# Editing a minibinder against thioredoxin

The target is thioredoxin from Lentisphaerae bacterium ADurb.Bin242.

Target sequence: MSLQNKITVIKFTRKNCGPCRTLEWILEGIENSLPGVEFIHFDAEENPEKTEKYEVRSVPLILIESNGEVLRHLSGIISREKLLRTIGEVISESGT

Starting binder sequence: PSLREKKEFFVRKLLSLASKISDPEELKRELLRAIRMMRKEGMTDNDIGDVLNEAMEKSPHARDVFRELVATSTDPELNLTYSLN

All structures and outcomes described here are computational predictions, and none has been checked by experiment.

## Arg63Pro

The first edit replaced Arg63, in the binder's fourth helix, which only grazed the target's Glu28. The design was expected to bind about as well as the starting sequence, which remained the current lead.

Pro63 rested against the target's Trp25, and binder Ala71 gained contact with target Ser79. Proline often strains a helix, so these gains may have been offset by a structural cost.

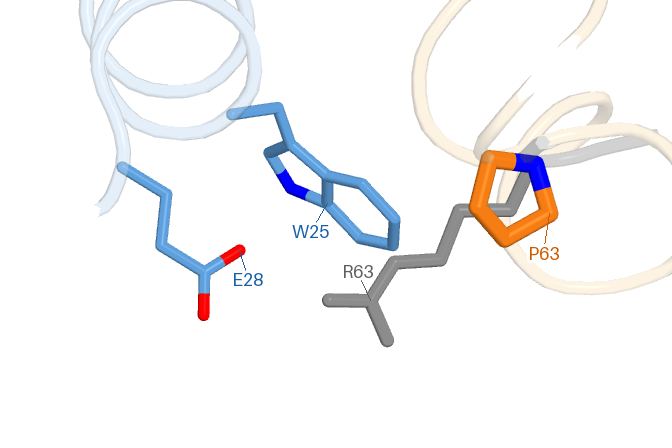
Arg63Pro beside target Trp25 and Glu28, with the old side chain in gray, the new one in orange and target residues in blue. Dashes in these pictures mark polar contacts in a single prediction; the text follows the consensus of the predictions, so the two can differ.

## Glu77Ala

Glu77 sat in a binder loop and made no lasting contact with the target. With alanine there, the design was expected to be a much stronger binder, and it became the current lead.

Ala77 did not engage the target either. Elsewhere, binder Phe66 settled against target Thr22 and binder Val70 against target Ile78, while binder Asn79 and Leu80 lost hydrogen bonds to the target's backbone. Removing the charged side chain may have let the loop and fourth helix sit more favorably, though the contacts alone did not explain so large a gain.

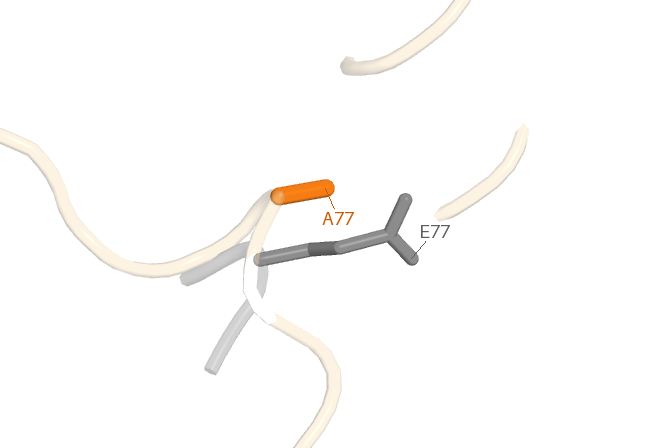
Glu77Ala, with no target residue near enough to be drawn.

## Ala62Met

Ala62, in the binder's fourth helix, had no regular partner on the target. Exchanging it for methionine left predicted binding essentially unchanged, and the edit was not kept. The longer side chain found no partner either, so its extra hydrophobic surface probably added nothing to the interface.

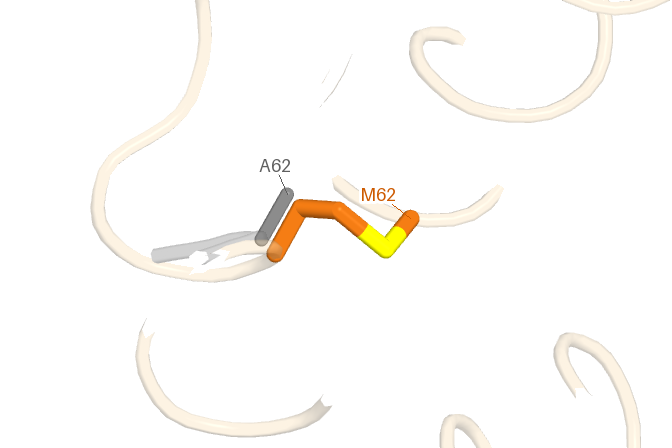
Ala62Met, with no target residue within drawing range.

## Leu80Ile

Leu80, in the loop near the binder's C-terminus, lay against the target's Pro19 and Ile77. The isoleucine design was expected to be a much weaker binder than the current lead and was discarded.

Ile80 touched the same two residues, but binder Arg67 lost its hydrogen bond to the backbone of target Trp25. Isoleucine is as large as leucine but branches closer to the main chain, which may have spoiled the fit and shifted the binder.

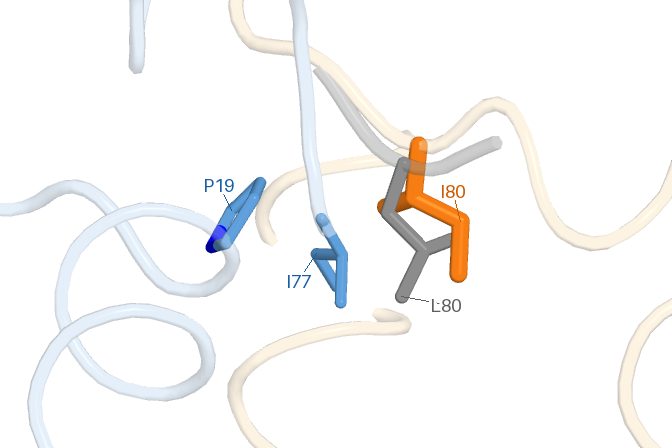
Leu80Ile next to target Pro19 and Ile77.

## Asn53Trp

From the binder's third helix, Asn53 hydrogen-bonded to the backbone of target Gly18 and Thr22 and to the Thr22 side chain, while nestling against Arg21 and Thr22. Tryptophan gave a design expected to be a weaker binder, so asparagine stayed.

Trp53 leaned on the target's Arg21 and Trp25 but made none of those hydrogen bonds. A broad aromatic surface apparently could not make up for a small, well-placed amide.

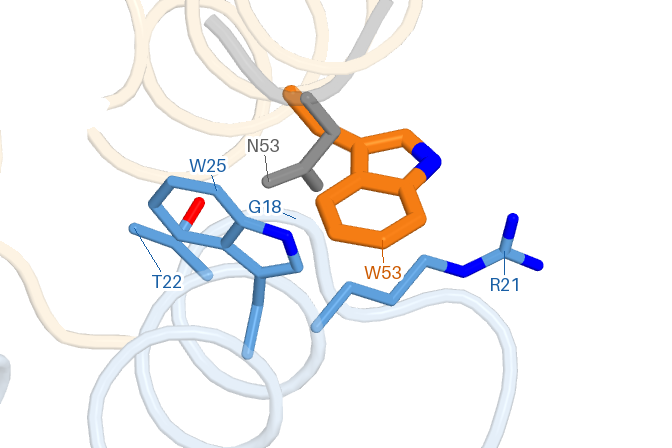
Asn53Trp among target Gly18, Arg21, Thr22 and Trp25.

## Asn46Leu

Asn46, also in the binder's third helix, formed hydrogen bonds with the backbone of target Asn16 and Gly18. With leucine in its place, a much weaker binder was expected, and the current lead stood.

Leu46 merely touched target Cys17, and binder Asn53 no longer packed against target Thr22. Leucine resembles asparagine in shape, but its side chain cannot hydrogen-bond, so it probably left the target's polar backbone groups without a partner.

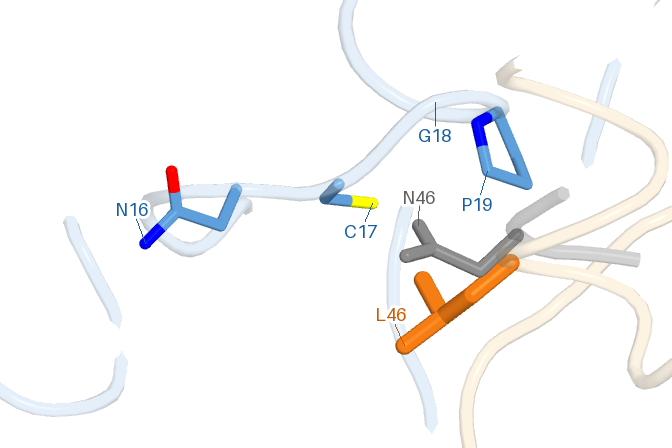
Asn46Leu beside target Asn16, Cys17, Gly18 and Pro19.

## Asn85Leu

The binder's last residue, Asn85, only brushed the target's Arg57. The leucine version was expected to be neither a stronger nor a weaker binder and was set aside.

Leu85 did make fuller contact with that arginine. Chain ends tend to be mobile and exposed, which may be why the added contact counted for little.

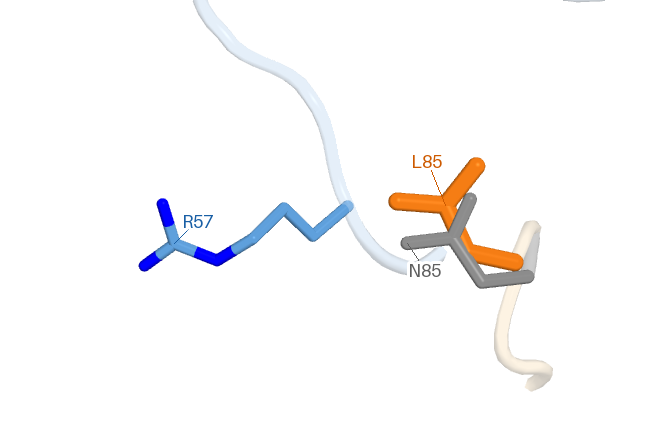
Asn85Leu next to target Arg57.

## Arg63Tyr

In the current lead, binder Arg63 rested on the target's Trp25. Replacing it with tyrosine produced what was expected to be a far weaker binder, and the edit was dropped.

Tyr63 kept that contact and added a hydrogen bond to the Trp25 backbone, while binder Leu84 reached target Ala44. However, binder Arg67 lost both its own bond to that backbone and its contact with target Ile26. Since proline had been tolerated in the starting design, the likely problem was the bulky ring displacing Arg67, more than the loss of charge.

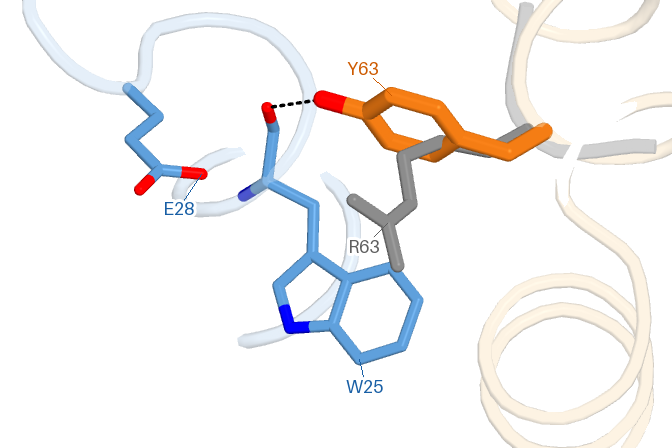
Arg63Tyr beside target Trp25 and Glu28.

## Asn53His

This design put histidine in place of binder Asn53, the hydrogen-bond partner of target Gly18 and Thr22. It was expected to be a weaker binder than the current lead and went no further.

His53 contacted and hydrogen-bonded to the target's Arg21 and Trp25 instead, and binder Val70 lost touch with target Ile26. Histidine and tryptophan had both given up Gly18 and Thr22, suggesting that those particular bonds mattered more than polarity alone.

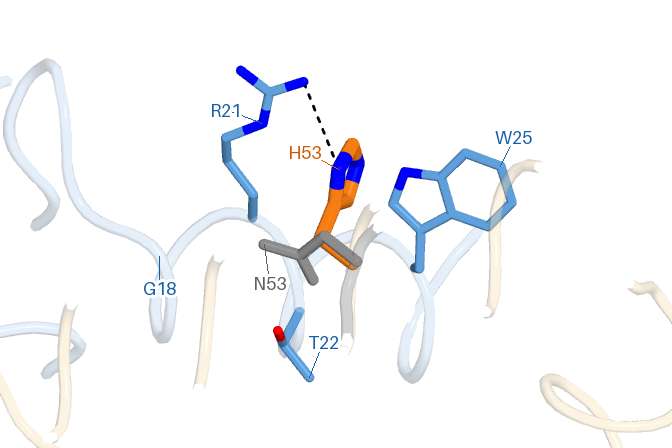
Asn53His among target Gly18, Arg21, Thr22 and Trp25.

## Ser83Thr

Ser83, in the binder's terminal loop, skimmed the target's Arg57 and Ser58. Threonine made no appreciable difference to expected binding and was not carried forward.

Thr83 remained just as peripheral, although neighboring Leu84 picked up contact with target Ala44. The extra methyl group seemed to have little to press against.

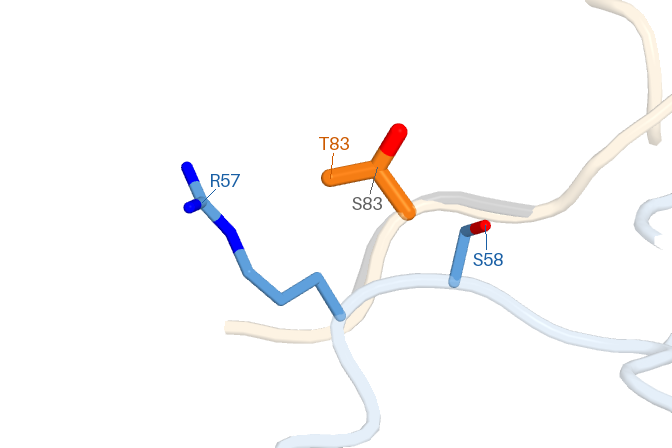
Ser83Thr near target Arg57 and Ser58.

## Ile35Val

Ile35 belonged to the binder's second helix and had no persistent contact with the target. Shortening it to valine gave a design expected to be a much weaker binder, so the current lead was retained.

Val35 also stayed off the target, yet the interface shifted. Binder Phe66 lost target Thr22, and binder Val70 lost target Ile78 and Ser79. In exchange, binder Arg67 touched target Trp25, and binder Asn79 regained a bond to the backbone of target Ile77. This partly reversed the changes seen with Glu77Ala, hinting that Ile35 supported the internal packing that positioned the fourth helix.

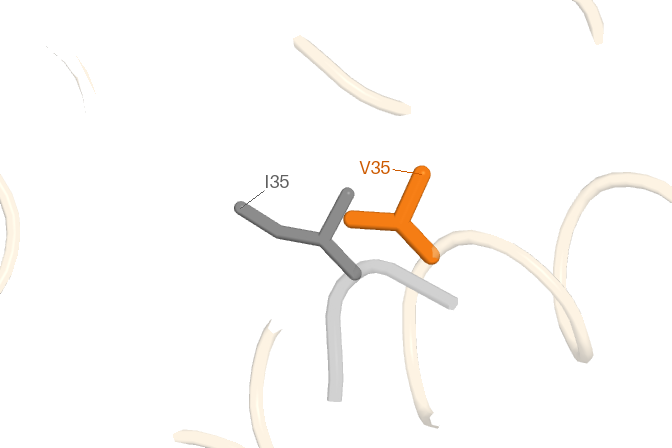
Ile35Val, with no target residue close enough to show.

## Leu31Gln

Leu31, another residue of the binder's second helix, likewise lacked a stable contact with the target. The glutamine design was expected to be a stronger binder. It became the current lead, carrying Leu31Gln/Glu77Ala.

Gln31 did not engage the target itself, but binder Arg63 formed a salt bridge with target Glu28, and binder Arg67 gained a hydrogen bond to the backbone of target Ile26. The benefit was probably indirect, perhaps a small adjustment in how the fourth helix presented its arginines.

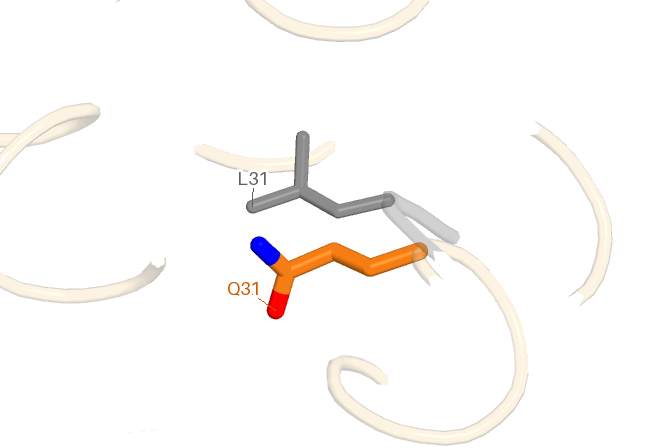
Leu31Gln, with no target residue near enough to appear.

## Asn46Tyr

Binder Asn46, still bonded to the backbone of target Asn16 and Gly18, was changed to tyrosine. The result was expected to be a far weaker binder and was not adopted.

Tyr46 lay against target Asn16 and Cys17 without either hydrogen bond. Binder Asn53, Arg63 and Phe66 also lost their respective contacts with target Trp25, Glu28 and Ile26. Together with the leucine result, this suggested that the compact amide anchored the binder to this stretch of backbone.

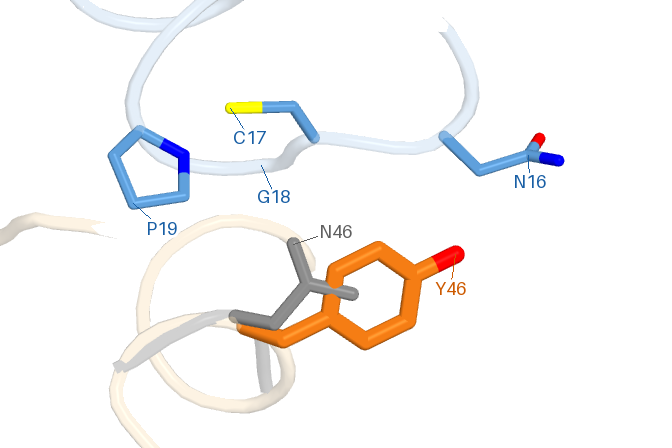
Asn46Tyr beside target Asn16, Cys17, Gly18 and Pro19.

## Leu80Phe

Here phenylalanine replaced binder Leu80, which sat against the target's Pro19 and Ile77. Again a much weaker binder was expected, and leucine was kept.

Phe80 had the same two partners, so the contacts did not account for the drop. With both an isomer and a larger aromatic residue faring poorly, the site appeared to select for leucine's shape as well as its hydrophobicity.

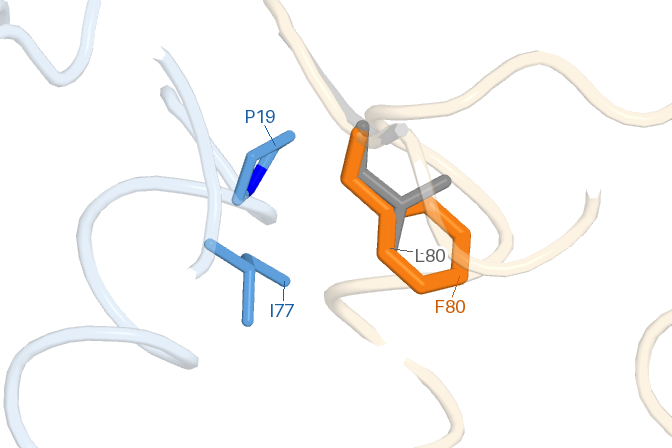
Leu80Phe next to target Pro19 and Ile77.

## Phe66Leu

Phe66, in the binder's fourth helix, pressed against the target's Thr22, Ile26 and Ile77. The leucine design was expected to be a comparable binder and did not displace the current lead.

Leu66 made no sustained contact with the target, but the backbone of binder Gly49 gained a hydrogen bond to target Thr22. That bond may have compensated for the missing ring.

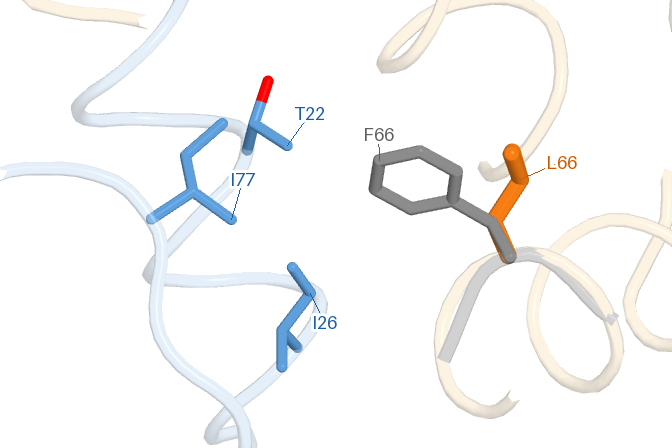
Phe66Leu near target Thr22, Ile26 and Ile77.

## Tyr82Met

In the binder's terminal loop, Tyr82 hydrogen-bonded to target Arg14, lay against Arg14 and Cys17, and paired its backbone with that of Val59. Expected binding held about level with methionine, so the current lead stayed in place.

Met82 preserved the packing and backbone pairing but not the bond to Arg14. Binder Leu84 gained contacts with target Arg14 and Ala44, while binder Arg63 lost its salt bridge to target Glu28. The tyrosine hydroxyl thus seemed dispensable when the other interactions at this position survived.

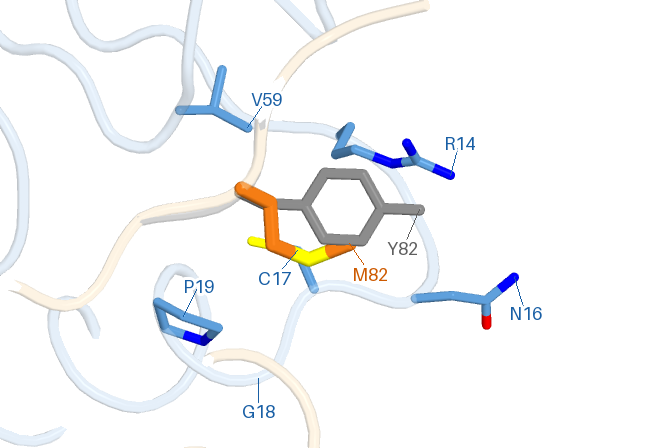
Tyr82Met among target residues including Arg14, Cys17 and Val59.

## Phe66Ile

Binder Phe66, with its contacts to target Thr22, Ile26 and Ile77, was next exchanged for isoleucine. This design was expected to be about as strong a binder as the current lead and was not taken forward.

Like leucine, Ile66 fell out of regular contact with the target, and the bond from binder Gly49 to target Thr22 appeared. The repeated pattern suggested two roughly equivalent ways of engaging that threonine.

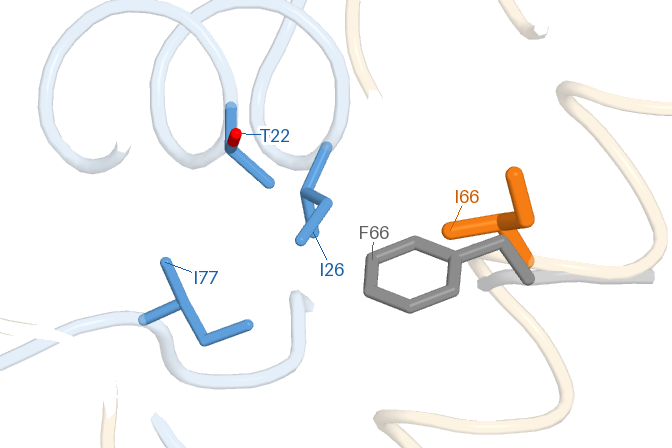
Phe66Ile near target Thr22, Ile26 and Ile77.

## The final design and what this target wants

The best design overall was Leu31Gln/Glu77Ala. It had a confidently predicted interface and was expected to be a much stronger binder than the starting sequence, although neither edited residue directly engaged the target.

Final binder sequence: PSLREKKEFFVRKLLSLASKISDPEELKREQLRAIRMMRKEGMTDNDIGDVLNEAMEKSPHARDVFRELVATSTDPALNLTYSLN

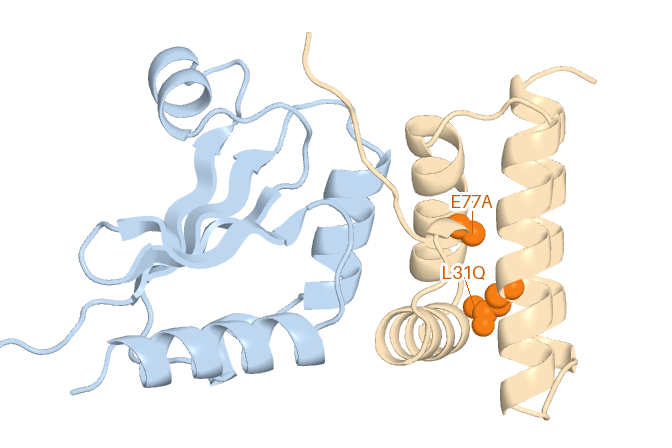
The final complex, with the target in pale blue, the binder in pale orange and the side chains that differ from the start as orange spheres.

The predictions favored small amides in the binder's third helix: Asn46 for the backbone of target Asn16 and Gly18, and Asn53 for target Gly18 and Thr22. In the terminal loop, they favored binder Leu80 against target Pro19 and Ile77. Binder positions 82 and 84 paired with the backbone of target Val59 and Arg57, with either tyrosine or methionine serving at 82.

The binder's fourth helix covered the target's Trp25, Ile26, Ile78 and Ser79 through Arg63, Arg67 and Val70, although the last two were never edited. Binder position 66 accepted phenylalanine, leucine or isoleucine, and the edits at 62, 83 and 85 made little difference. Away from direct contact, the predictions favored Gln31, Ile35 and Ala77 in the binder.

They argued against replacing either anchoring asparagine with a hydrophobic or aromatic residue, changing the shape of Leu80, putting tyrosine at 63 or trimming Ile35.